Interviewer: How does an antibody grip a surface where exposed aromatic rings and small hydrophobic patches lie among charged side chains? That is the problem at this site on a putative glutaredoxin from Nitrospira.

The target sequence is: MALTLYHVQWCPDCAVVRDRLDELNLSYEDVVVPDFRPMRTQVFEVSGQYYVPVLKDGDTVLTETHDILAHLDTQYDKARP

The starting antibody Fv is: VH: QVQLVQSGAEVKKPGSSVKVSCKASGGSISKDKISWVRQAPGQGLEWMGWIQAAEDRTNYAQKFQGRVIITADESSNTAYMELNSLKSEDTAVYYCAKGERVYNPTRRNVYVIGLAIWGQGTMVTVSS VL: DIVLTQTPLSLPVSLGDQASISCRSSQSLSPSIRYPLFHWYLQKPGQSPKLLIYKASNRASGVPDRFSGSGSGTDFTLKISRVEAEDLGVYFCSQDLLSSSITFGAGTKLELK

Predicted starting complex, target first:
Amino acid sequence: MALTLYHVQWCPDCAVVRDRLDELNLSYEDVVVPDFRPMRTQVFEVSGQYYVPVLKDGDTVLTETHDILAHLDTQYDKARP
Amino acid sequence: QVQLVQSGAEVKKPGSSVKVSCKASGGSISKDKISWVRQAPGQGLEWMGWIQAAEDRTNYAQKFQGRVIITADESSNTAYMELNSLKSEDTAVYYCAKGERVYNPTRRNVYVIGLAIWGQGTMVTVSS
Amino acid sequence: DIVLTQTPLSLPVSLGDQASISCRSSQSLSPSIRYPLFHWYLQKPGQSPKLLIYKASNRASGVPDRFSGSGSGTDFTLKISRVEAEDLGVYFCSQDLLSSSITFGAGTKLELK
């Protein structure tokens, strides 16, 4: 499945998700969106809201940072029992 | 390098309000989460909430919901914390604090590393 | 709500001693979130807190290598290999669950015997 991350570089929540993806050695499509929230039309089209980060994993779309991290931990962290 | 400078000490009566300012220099804070943390005399640290002005977004600790208002003025690079309906137990030092954005050239990524930058604190005394 | 429990609350030492401070989270960060958004701060009398360790084990800028952090899940530890006078003060653990609250431990006072 292809991972896509919608993010901005300065966003603290985005930085945490990027760091976790790097820790897991996961490849993802890097979609940098506008700084100005109302202009993030790609984010709205995929998620129905304008905040970042947004992670798309195939048909699954995750919009909350803690949900994104939990998803990565359950689906991609080989150290999970 | 960002520095945070807070407004001066205040003495307030119960039932009144206080508004503490936190002015930043050395960089814009509009894209950061600016947290407010208080510490009663001889006590630990208590997080009150944060603002991220660029996202028009706030988050308040449940204990302070309804009494605290955190705002920012991007033009003056200043965050504010207003606490209403003051009680004697609100006597504390109030800090503003933020994470530091650190570029990691190996990962080509920007990290935020806890509350790296703190204001000097503002003593608010609530006495009858 | 996440509660951080620090032990001990007071840690008397002699200069040159090794010191160890524990912090336990009321909720595991492992089952849903393994990213250790866990930090250590030092507050000296009359000063603002200073960040010492971020993400459980990374020293902040200017922090000597005698400070080390470890742990994951619910159990985190700060160690000082040889205590110096400038290390005295109150140590706070914290967790920073993104999009939610920040939580601090009650503090551990590192003080001379």
């Amino acid at each position: 499945m292809a991972l896509t991350l919608y993010h901005v570089q300065w966003c603290p929540d985005c930085a945490v998700v990027r760091d976790r993806l790097d820790e897991l050695n996961l490849s993802y499509e890097d979609v940098v969106v506008p700084d100005f929230r109302p202009m993030r039309t790609q984010v709205f089209e995929v998620s129905g809201q304008y905040y970042v980060p947004v992670l798309k994993d195939g048909d699954t779309v995750l919009t909350e940072t803690h949900d994104i991290l939990a998803h990565l931990d359950t689906q991609y962290d080989k150290a999970r029992p | 390098q960002v520095q945070l400078v807070q407004s001066g000490a205040e003495v307030k009566k119960p039932g009144s309000s206080v508004k503490v300012s936190c002015k930043a220099s050395g960089g814009s804070i509009s894209k950061d989460k600016i947290s407010w943390v208080r510490q009663a005399p001889g006590q630990g640290l208590e997080w009150m909430g944060w603002i991220q002005a660029a996202e028009d977004r706030t988050n308040y600790a449940q204990k302070f919901q309804g009494r605290v208002i955190i705002t920012a003025d991007e033009s003056s690079n200043t965050a504010y914390m207003e606490l209403n309906s003051l009680k004697s137990e609100d006597t504390a030092v109030y800090y503003c604090a933020k994470g530091e954005r650190v570029y990691n050239p190996t990962r080509r990524n920007v990290y935020v590393i806890g509350l790296a930058i703190w204001g000097q604190g503002t003593m608010v005394t609530v006495s009858s | 709500d996440i509660v951080l429990t620090q032990t001990p609350l007071s840690l008397p030492v002699s200069l040159g001693d090794q010191a160890s401070i524990s912090c336990r989270s009321s909720q595991s960060l492992s089952p849903s979130i393994r990213y250790p958004l866990f930090h250590w701060y030092l507050q000296k009398p009359g000063q603002s807190p200073k960040l010492l360790i971020y993400k459980a084990s990374n020293r902040a800028s200017g922090v000597p290598d005698r400070f080390s952090g470890s742990g994951s899940g619910t159990d985190f530890t700060l160690k000082i290999s040889r205590v110096e006078a400038e290390d005295l003060g109150v140590y706070f653990c914290s967790q920073d669950l993104l999009s939610s609250s920040i939580t601090f431990g009650a503090g551990t006072k590192l003080e001379l015997k």

Designer: It has to cover the nonpolar groups while giving nearby charges suitable partners. Every structure and binding effect here is computed, not measured. Numbering runs sequentially along each chain, and each step makes one substitution in the parent, the best design so far.

Interviewer: Is there any binding benefit from VH E55S?

Designer: None; it's a predicted liability. In CDR-H2, Glu55 lies against target Trp10 and Tyr51, makes a backbone hydrogen bond with Arg37 and pairs with Arg40. Serine lacks that reach and charge, a plausible cause, though the variant has no reliable pose to inspect.

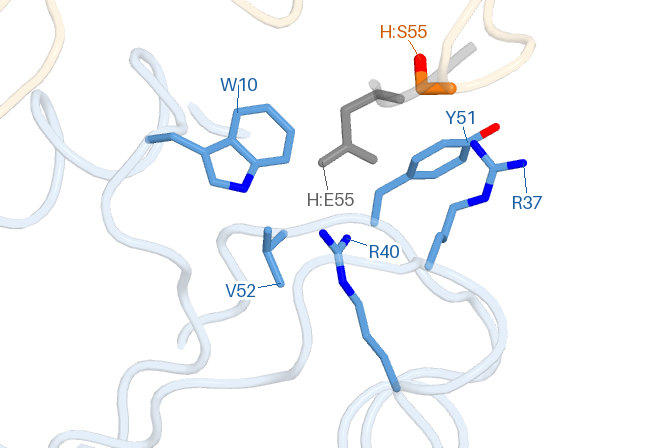
VH E55S beside target Trp10, Arg37, Arg40 and Tyr51, with the old side chain gray, the new one orange and target residues blue. Throughout, dashed lines are the polar contacts of just the one model drawn; the text follows the consensus of the predictions, so the two can differ.

Interviewer: Could VH R57P weaken the interaction?

Designer: Yes, it's predicted to. Arg57, also in CDR-H2, rests on target Tyr51. Proline may sacrifice that contact and strain the loop, but its placement is too uncertain to tell.

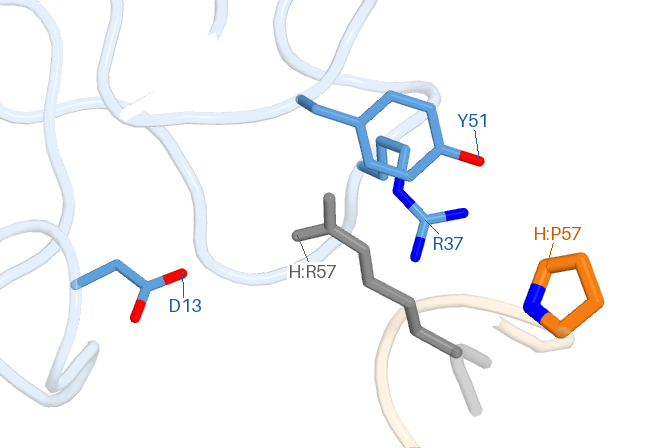
VH R57P with target Asp13, Arg37 and Tyr51.

Interviewer: Would VL R34E bind better or worse than the parent?

Designer: Neither; the prediction is about the same. Arg34 in CDR-L1 has no stable partner on the target, and glutamate only grazes target Asp19, so the charge reversal seems to matter little.

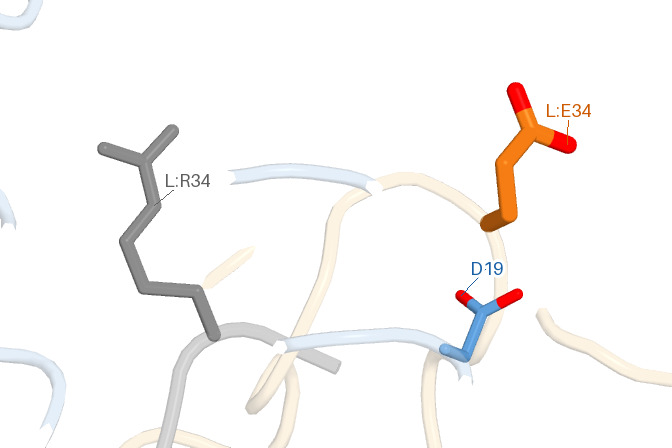
VL R34E near target Asp19, with the old binder overlaid on the new pose.

Interviewer: Tell me whether VL R34P leaves binding better or worse.

Designer: Modelled binding looks about equal. Neither residue holds the target steadily. Elsewhere, VH Arg107 and Tyr111 lose their polar links to target Asp19, and VH Asn109 its hydrogen bond to target Arg18. The contacts don't explain why that costs so little.

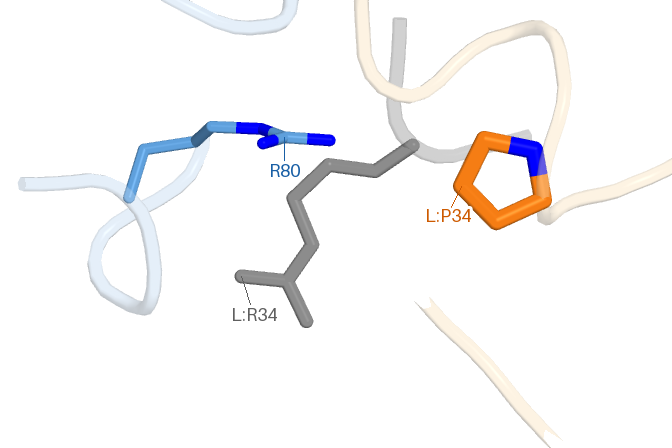
VL R34P near target Arg80, with the old binder overlaid on the new pose.

Interviewer: Does VL P31S compromise binding?

Designer: No, it's predicted to match the parent. This CDR-L1 position trades a backbone hydrogen bond with target Arg80 for a hydrogen bond to Asp73, while VL Leu98 picks up target Leu69. It looks like an even exchange.

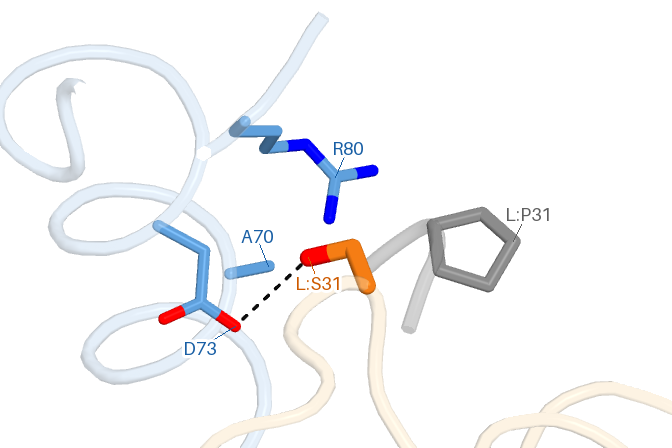
VL P31S with target Ala70, Asp73 and Arg80.

Interviewer: Can I order VL R34A without worrying about losing binding?

Designer: Binding is expected to hold steady. Alanine just brushes target Glu23, where arginine had no lasting contact. VH Arg107 and Tyr111 again lose their polar links to target Asp19, suggesting those are dispensable here. The starting design remains the parent.

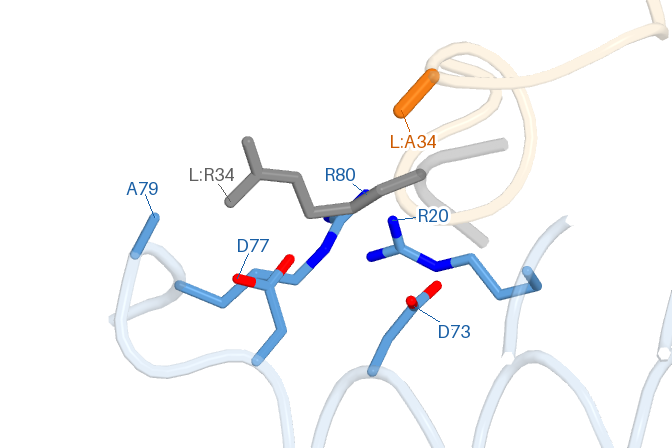
VL R34A with target Arg20, Asp73, Asp77 and Arg80.

Interviewer: Any benefit from VH N109S?

Designer: Yes, a large predicted benefit. Serine keeps the hydrogen bond that asparagine makes from CDR-H3 to target Arg18, and the gains come from its neighbours. VH Arg108 adds a backbone hydrogen bond to target Gln9, VH Val110 meets target Trp10, and VH Tyr111 settles against target Ala15. The shorter side chain probably lets the loop sit closer. This variant becomes the parent.

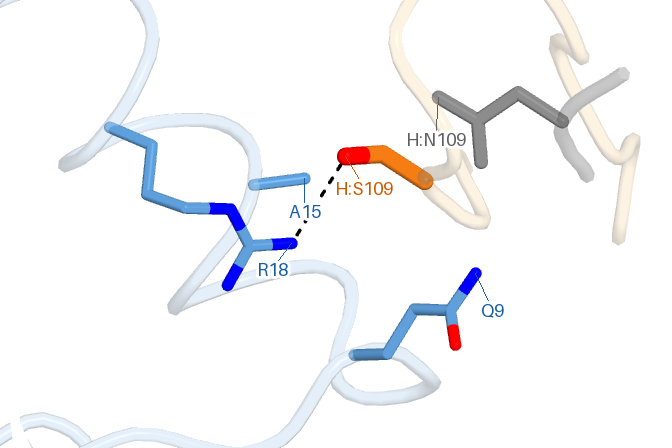
VH N109S with target Gln9, Ala15 and Arg18, the old binder overlaid on the new pose.

Interviewer: Could VL P31K weaken the interaction?

Designer: Yes, the predicted loss is large. In this parent, Pro31 touches target Leu69 and makes a backbone hydrogen bond with Arg20. Lysine gives up both and scarcely reaches target Asp73, while VL Ile33 leaves target Glu23. Since serine was tolerated earlier, a positive charge near target Arg20 may be the trouble.

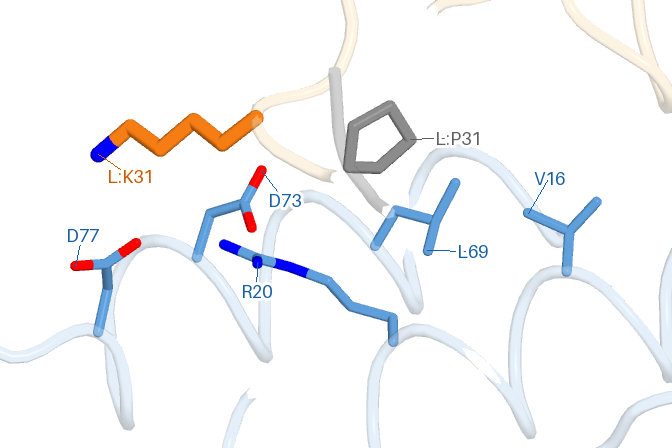
VL P31K with target Arg20, Leu69 and Asp73.

Interviewer: Would VH Y103I bind better or worse than the parent?

Designer: Worse, by prediction. Tyr103 in CDR-H3 only skims target Gln9, and isoleucine finds no steady contact. The pose moves, adding some packing elsewhere but breaking the hydrogen bonds from VH Arg108 and Ser109 and a salt bridge between VH Arg57 and target Glu64. The ring may support the loop's shape.

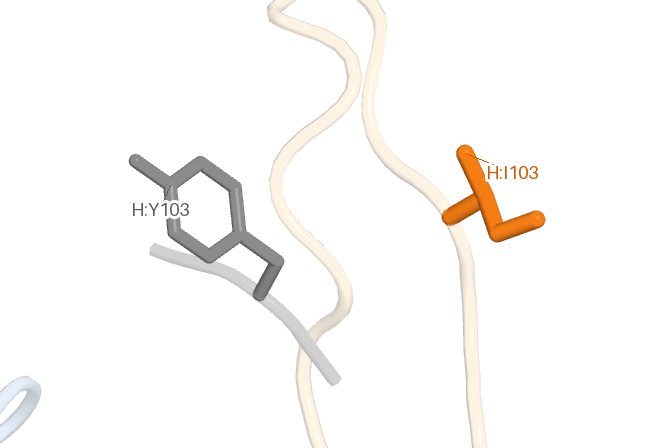
VH Y103I, with the old binder overlaid on the new pose and no target residue close enough to draw.

Interviewer: Tell me whether VH E55D leaves binding better or worse.

Designer: Far worse in the model. Here Glu55 pairs with target Arg37 and makes backbone hydrogen bonds with Arg37 and Tyr51. Aspartate keeps the Arg37 hydrogen bond, touches Tyr51 and pairs with Arg40, but the binder shifts, and VH Arg57, Arg108 and Ser109 lose their polar links. The shorter acid may satisfy its charge by pulling the rest out of place.

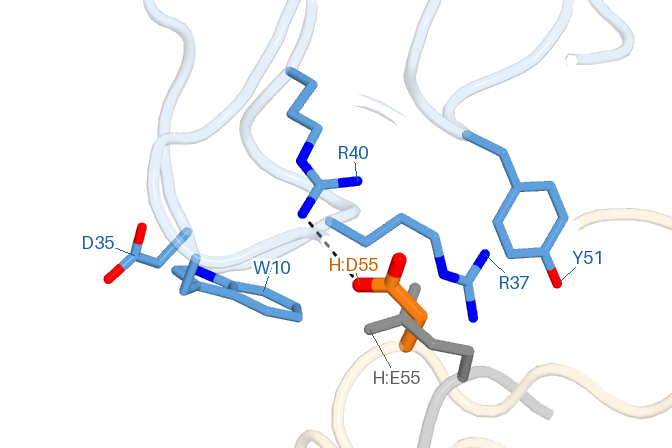
VH E55D with target Trp10, Arg37, Arg40 and Tyr51.

Interviewer: Does VH E55S compromise binding now that the parent carries Ser109?

Designer: Yes, computed binding falls. Serine keeps the backbone hydrogen bonds with target Arg37 and Tyr51 and leans on Tyr51, but cannot form the salt bridge. VL Pro31 and Ile33 also lose their contacts. Together with aspartate, this suggests the position needs both charge and length.

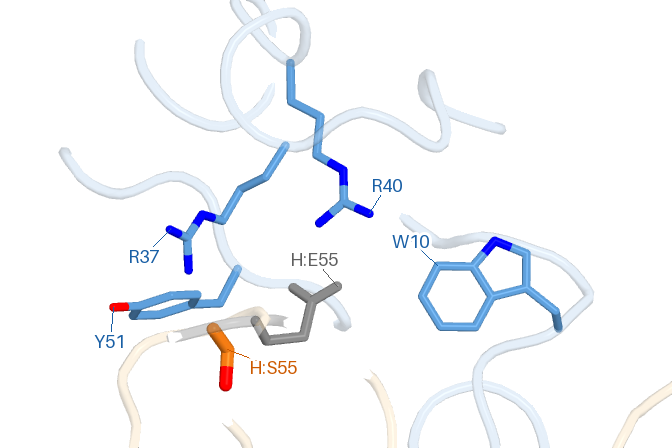
VH E55S with target Trp10, Arg37, Arg40 and Tyr51.

Interviewer: Can I order VH Y111N without risking binding?

Designer: No, binding is predicted to drop. Tyr111 in CDR-H3 covers target Ala15 and Asp19 and hydrogen-bonds to Asp19, whereas asparagine holds nothing steadily. The pose changes, costing VH Arg57 its salt bridge and VL Pro31 its contacts; VL Arg34 pairs with target Asp77 but nears the like charge of Arg20. Tyr111's hydrogen bond seemed expendable earlier, so the ring is probably the greater loss.

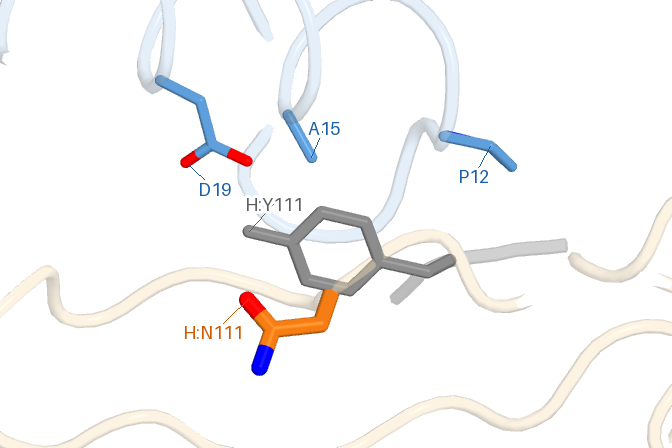
VH Y111N with target Pro12, Ala15 and Asp19.

Interviewer: Does VH R57K bring any benefit?

Designer: None; it's a liability in the model. Arginine lies on target Tyr51 while pairing with Glu64. Lysine hardly meets Tyr51 and misses Glu64, and the altered pose loses contacts at VH Arg108 and VL Pro31. Charge alone apparently cannot replace arginine's long reach and flat guanidinium group.

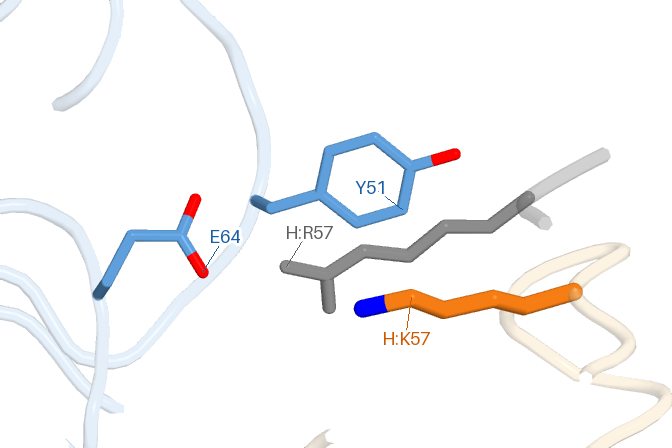
VH R57K with target Tyr51 and Glu64.

Interviewer: Could VH V112Y weaken the interaction?

Designer: Yes, predicted binding weakens sharply. Val112 in CDR-H3 sits on target Pro12, and tyrosine reaches Val16 as well. Despite more packing elsewhere, the binder moves, separating VH Ser109 from target Arg18 and VH Tyr111 from target Ala15, and breaking VL Pro31's bond to target Arg20. The larger ring may act as a wedge.

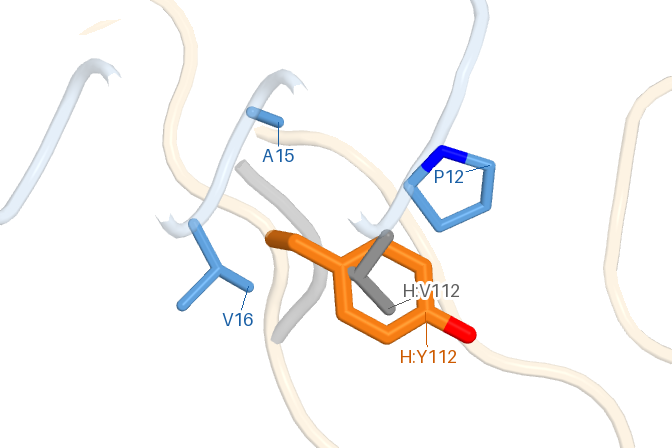
VH V112Y with target Pro12, Ala15 and Val16, the old binder overlaid on the new pose.

Interviewer: Would VL P31M bind better or worse than the parent?

Designer: About the same, as computed. Methionine preserves the backbone hydrogen bond with target Arg20 and rests on His66 instead of Leu69. A long neutral chain is tolerated, which supports charge as lysine's problem. The parent keeps proline.

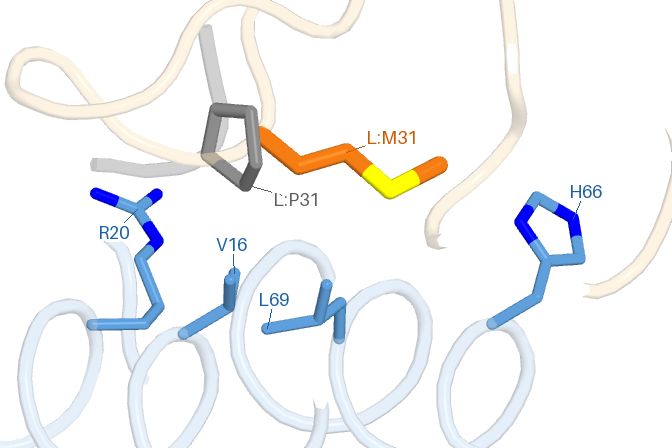
VL P31M with target Arg20, His66 and Leu69.

Interviewer: Tell me how VL Y35D compares with the parent.

Designer: Its predicted binding is far worse. Tyr35 in CDR-L1 lies against target Val16, and a small acid would be a poor partner for that nonpolar side chain. This remains an inference, because the variant yields no dependable pose.

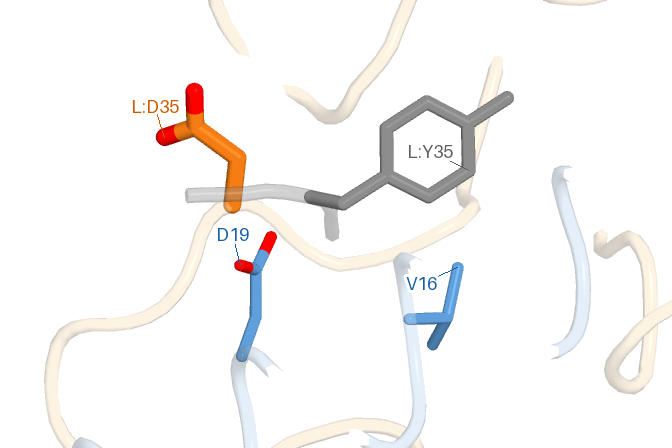
VL Y35D with target Val16 and Asp19, the variant overlaid on the earlier design's pose.

Interviewer: Does VH A54Y compromise binding?

Designer: No, it's a predicted improvement. Ala54 in CDR-H2 makes no consistent contact, while tyrosine lies against target Trp10 and Asp35 and hydrogen-bonds to Asp35. An aromatic ring with a polar tip seems well suited to a tryptophan beside an acid, even though VL Ile33 loses touch with target Glu23. This becomes the parent, with Ser109 retained.

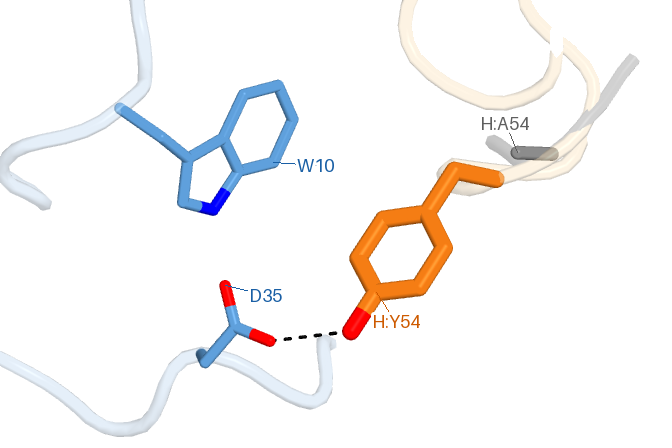
VH A54Y with target Trp10 and Asp35.

Interviewer: Can I order VL L98F without worrying about binding?

Designer: On the prediction, yes; it should hold steady. Leu98 in CDR-L3 contacts target Val16 and Thr65. Phenylalanine keeps both and adds Leu69 with no clear gain, so leucine stays.

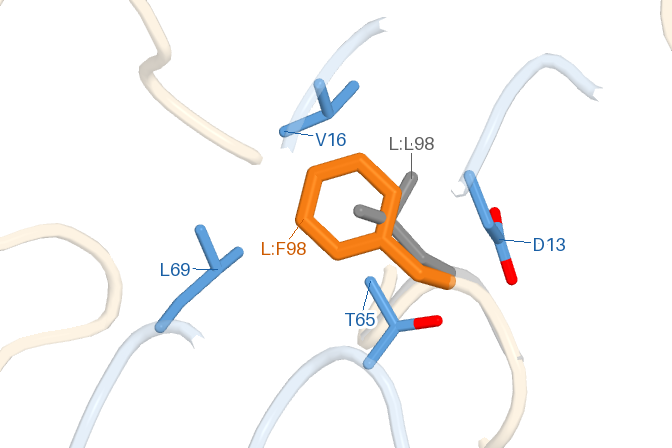
VL L98F with target Val16, Thr65 and Leu69.

Interviewer: Which design comes out best overall?

Designer: The one carrying VH N109S and VH A54Y. It is predicted to bind far better than the start, with a confidently modelled interface.

Its sequence is: VH: QVQLVQSGAEVKKPGSSVKVSCKASGGSISKDKISWVRQAPGQGLEWMGWIQAYEDRTNYAQKFQGRVIITADESSNTAYMELNSLKSEDTAVYYCAKGERVYNPTRRSVYVIGLAIWGQGTMVTVSS VL: DIVLTQTPLSLPVSLGDQASISCRSSQSLSPSIRYPLFHWYLQKPGQSPKLLIYKASNRASGVPDRFSGSGSGTDFTLKISRVEAEDLGVYFCSQDLLSSSITFGAGTKLELK

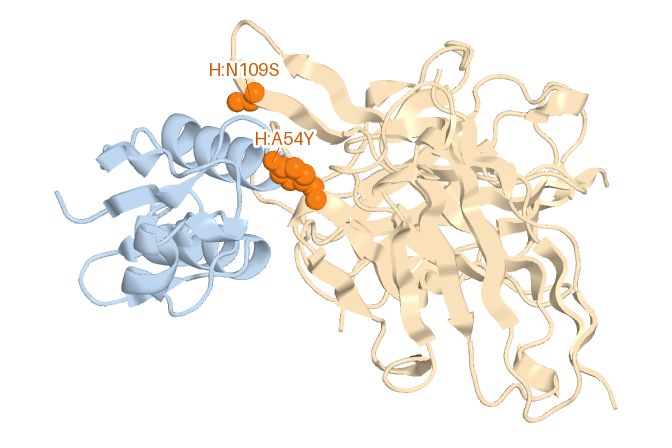
The whole final complex, with the target pale blue, the binder pale orange and the side chains changed by VH A54Y and N109S as orange spheres.

Interviewer: What does this target want from a binder?

Designer: The predictions favor an interface carried mainly by two VH loops. In CDR-H2, they favor Tyr54 against target Trp10 and Asp35, a full-length acid at VH 55 for target Arg37 or Arg40, and arginine at VH 57 spanning target Tyr51 and Glu64.

In CDR-H3, they favor small, polar Ser109 at target Arg18, aromatic Tyr111 over target Ala15 and Asp19, and compact Val112 on target Pro12. VH Tyr103 is worth keeping despite making little direct contact.

VL looks more forgiving, accepting varied residues at 34, neutral ones at 31, and leucine or phenylalanine at 98. The predictions argue against lysine at VL 31 and aspartate at VL 35, although VL Tyr35 is not among the final design's steady contacts. They also warn against a bulky ring at VH 112, and against assuming that a substitution at VH 55 or 57 is safe because it preserves charge.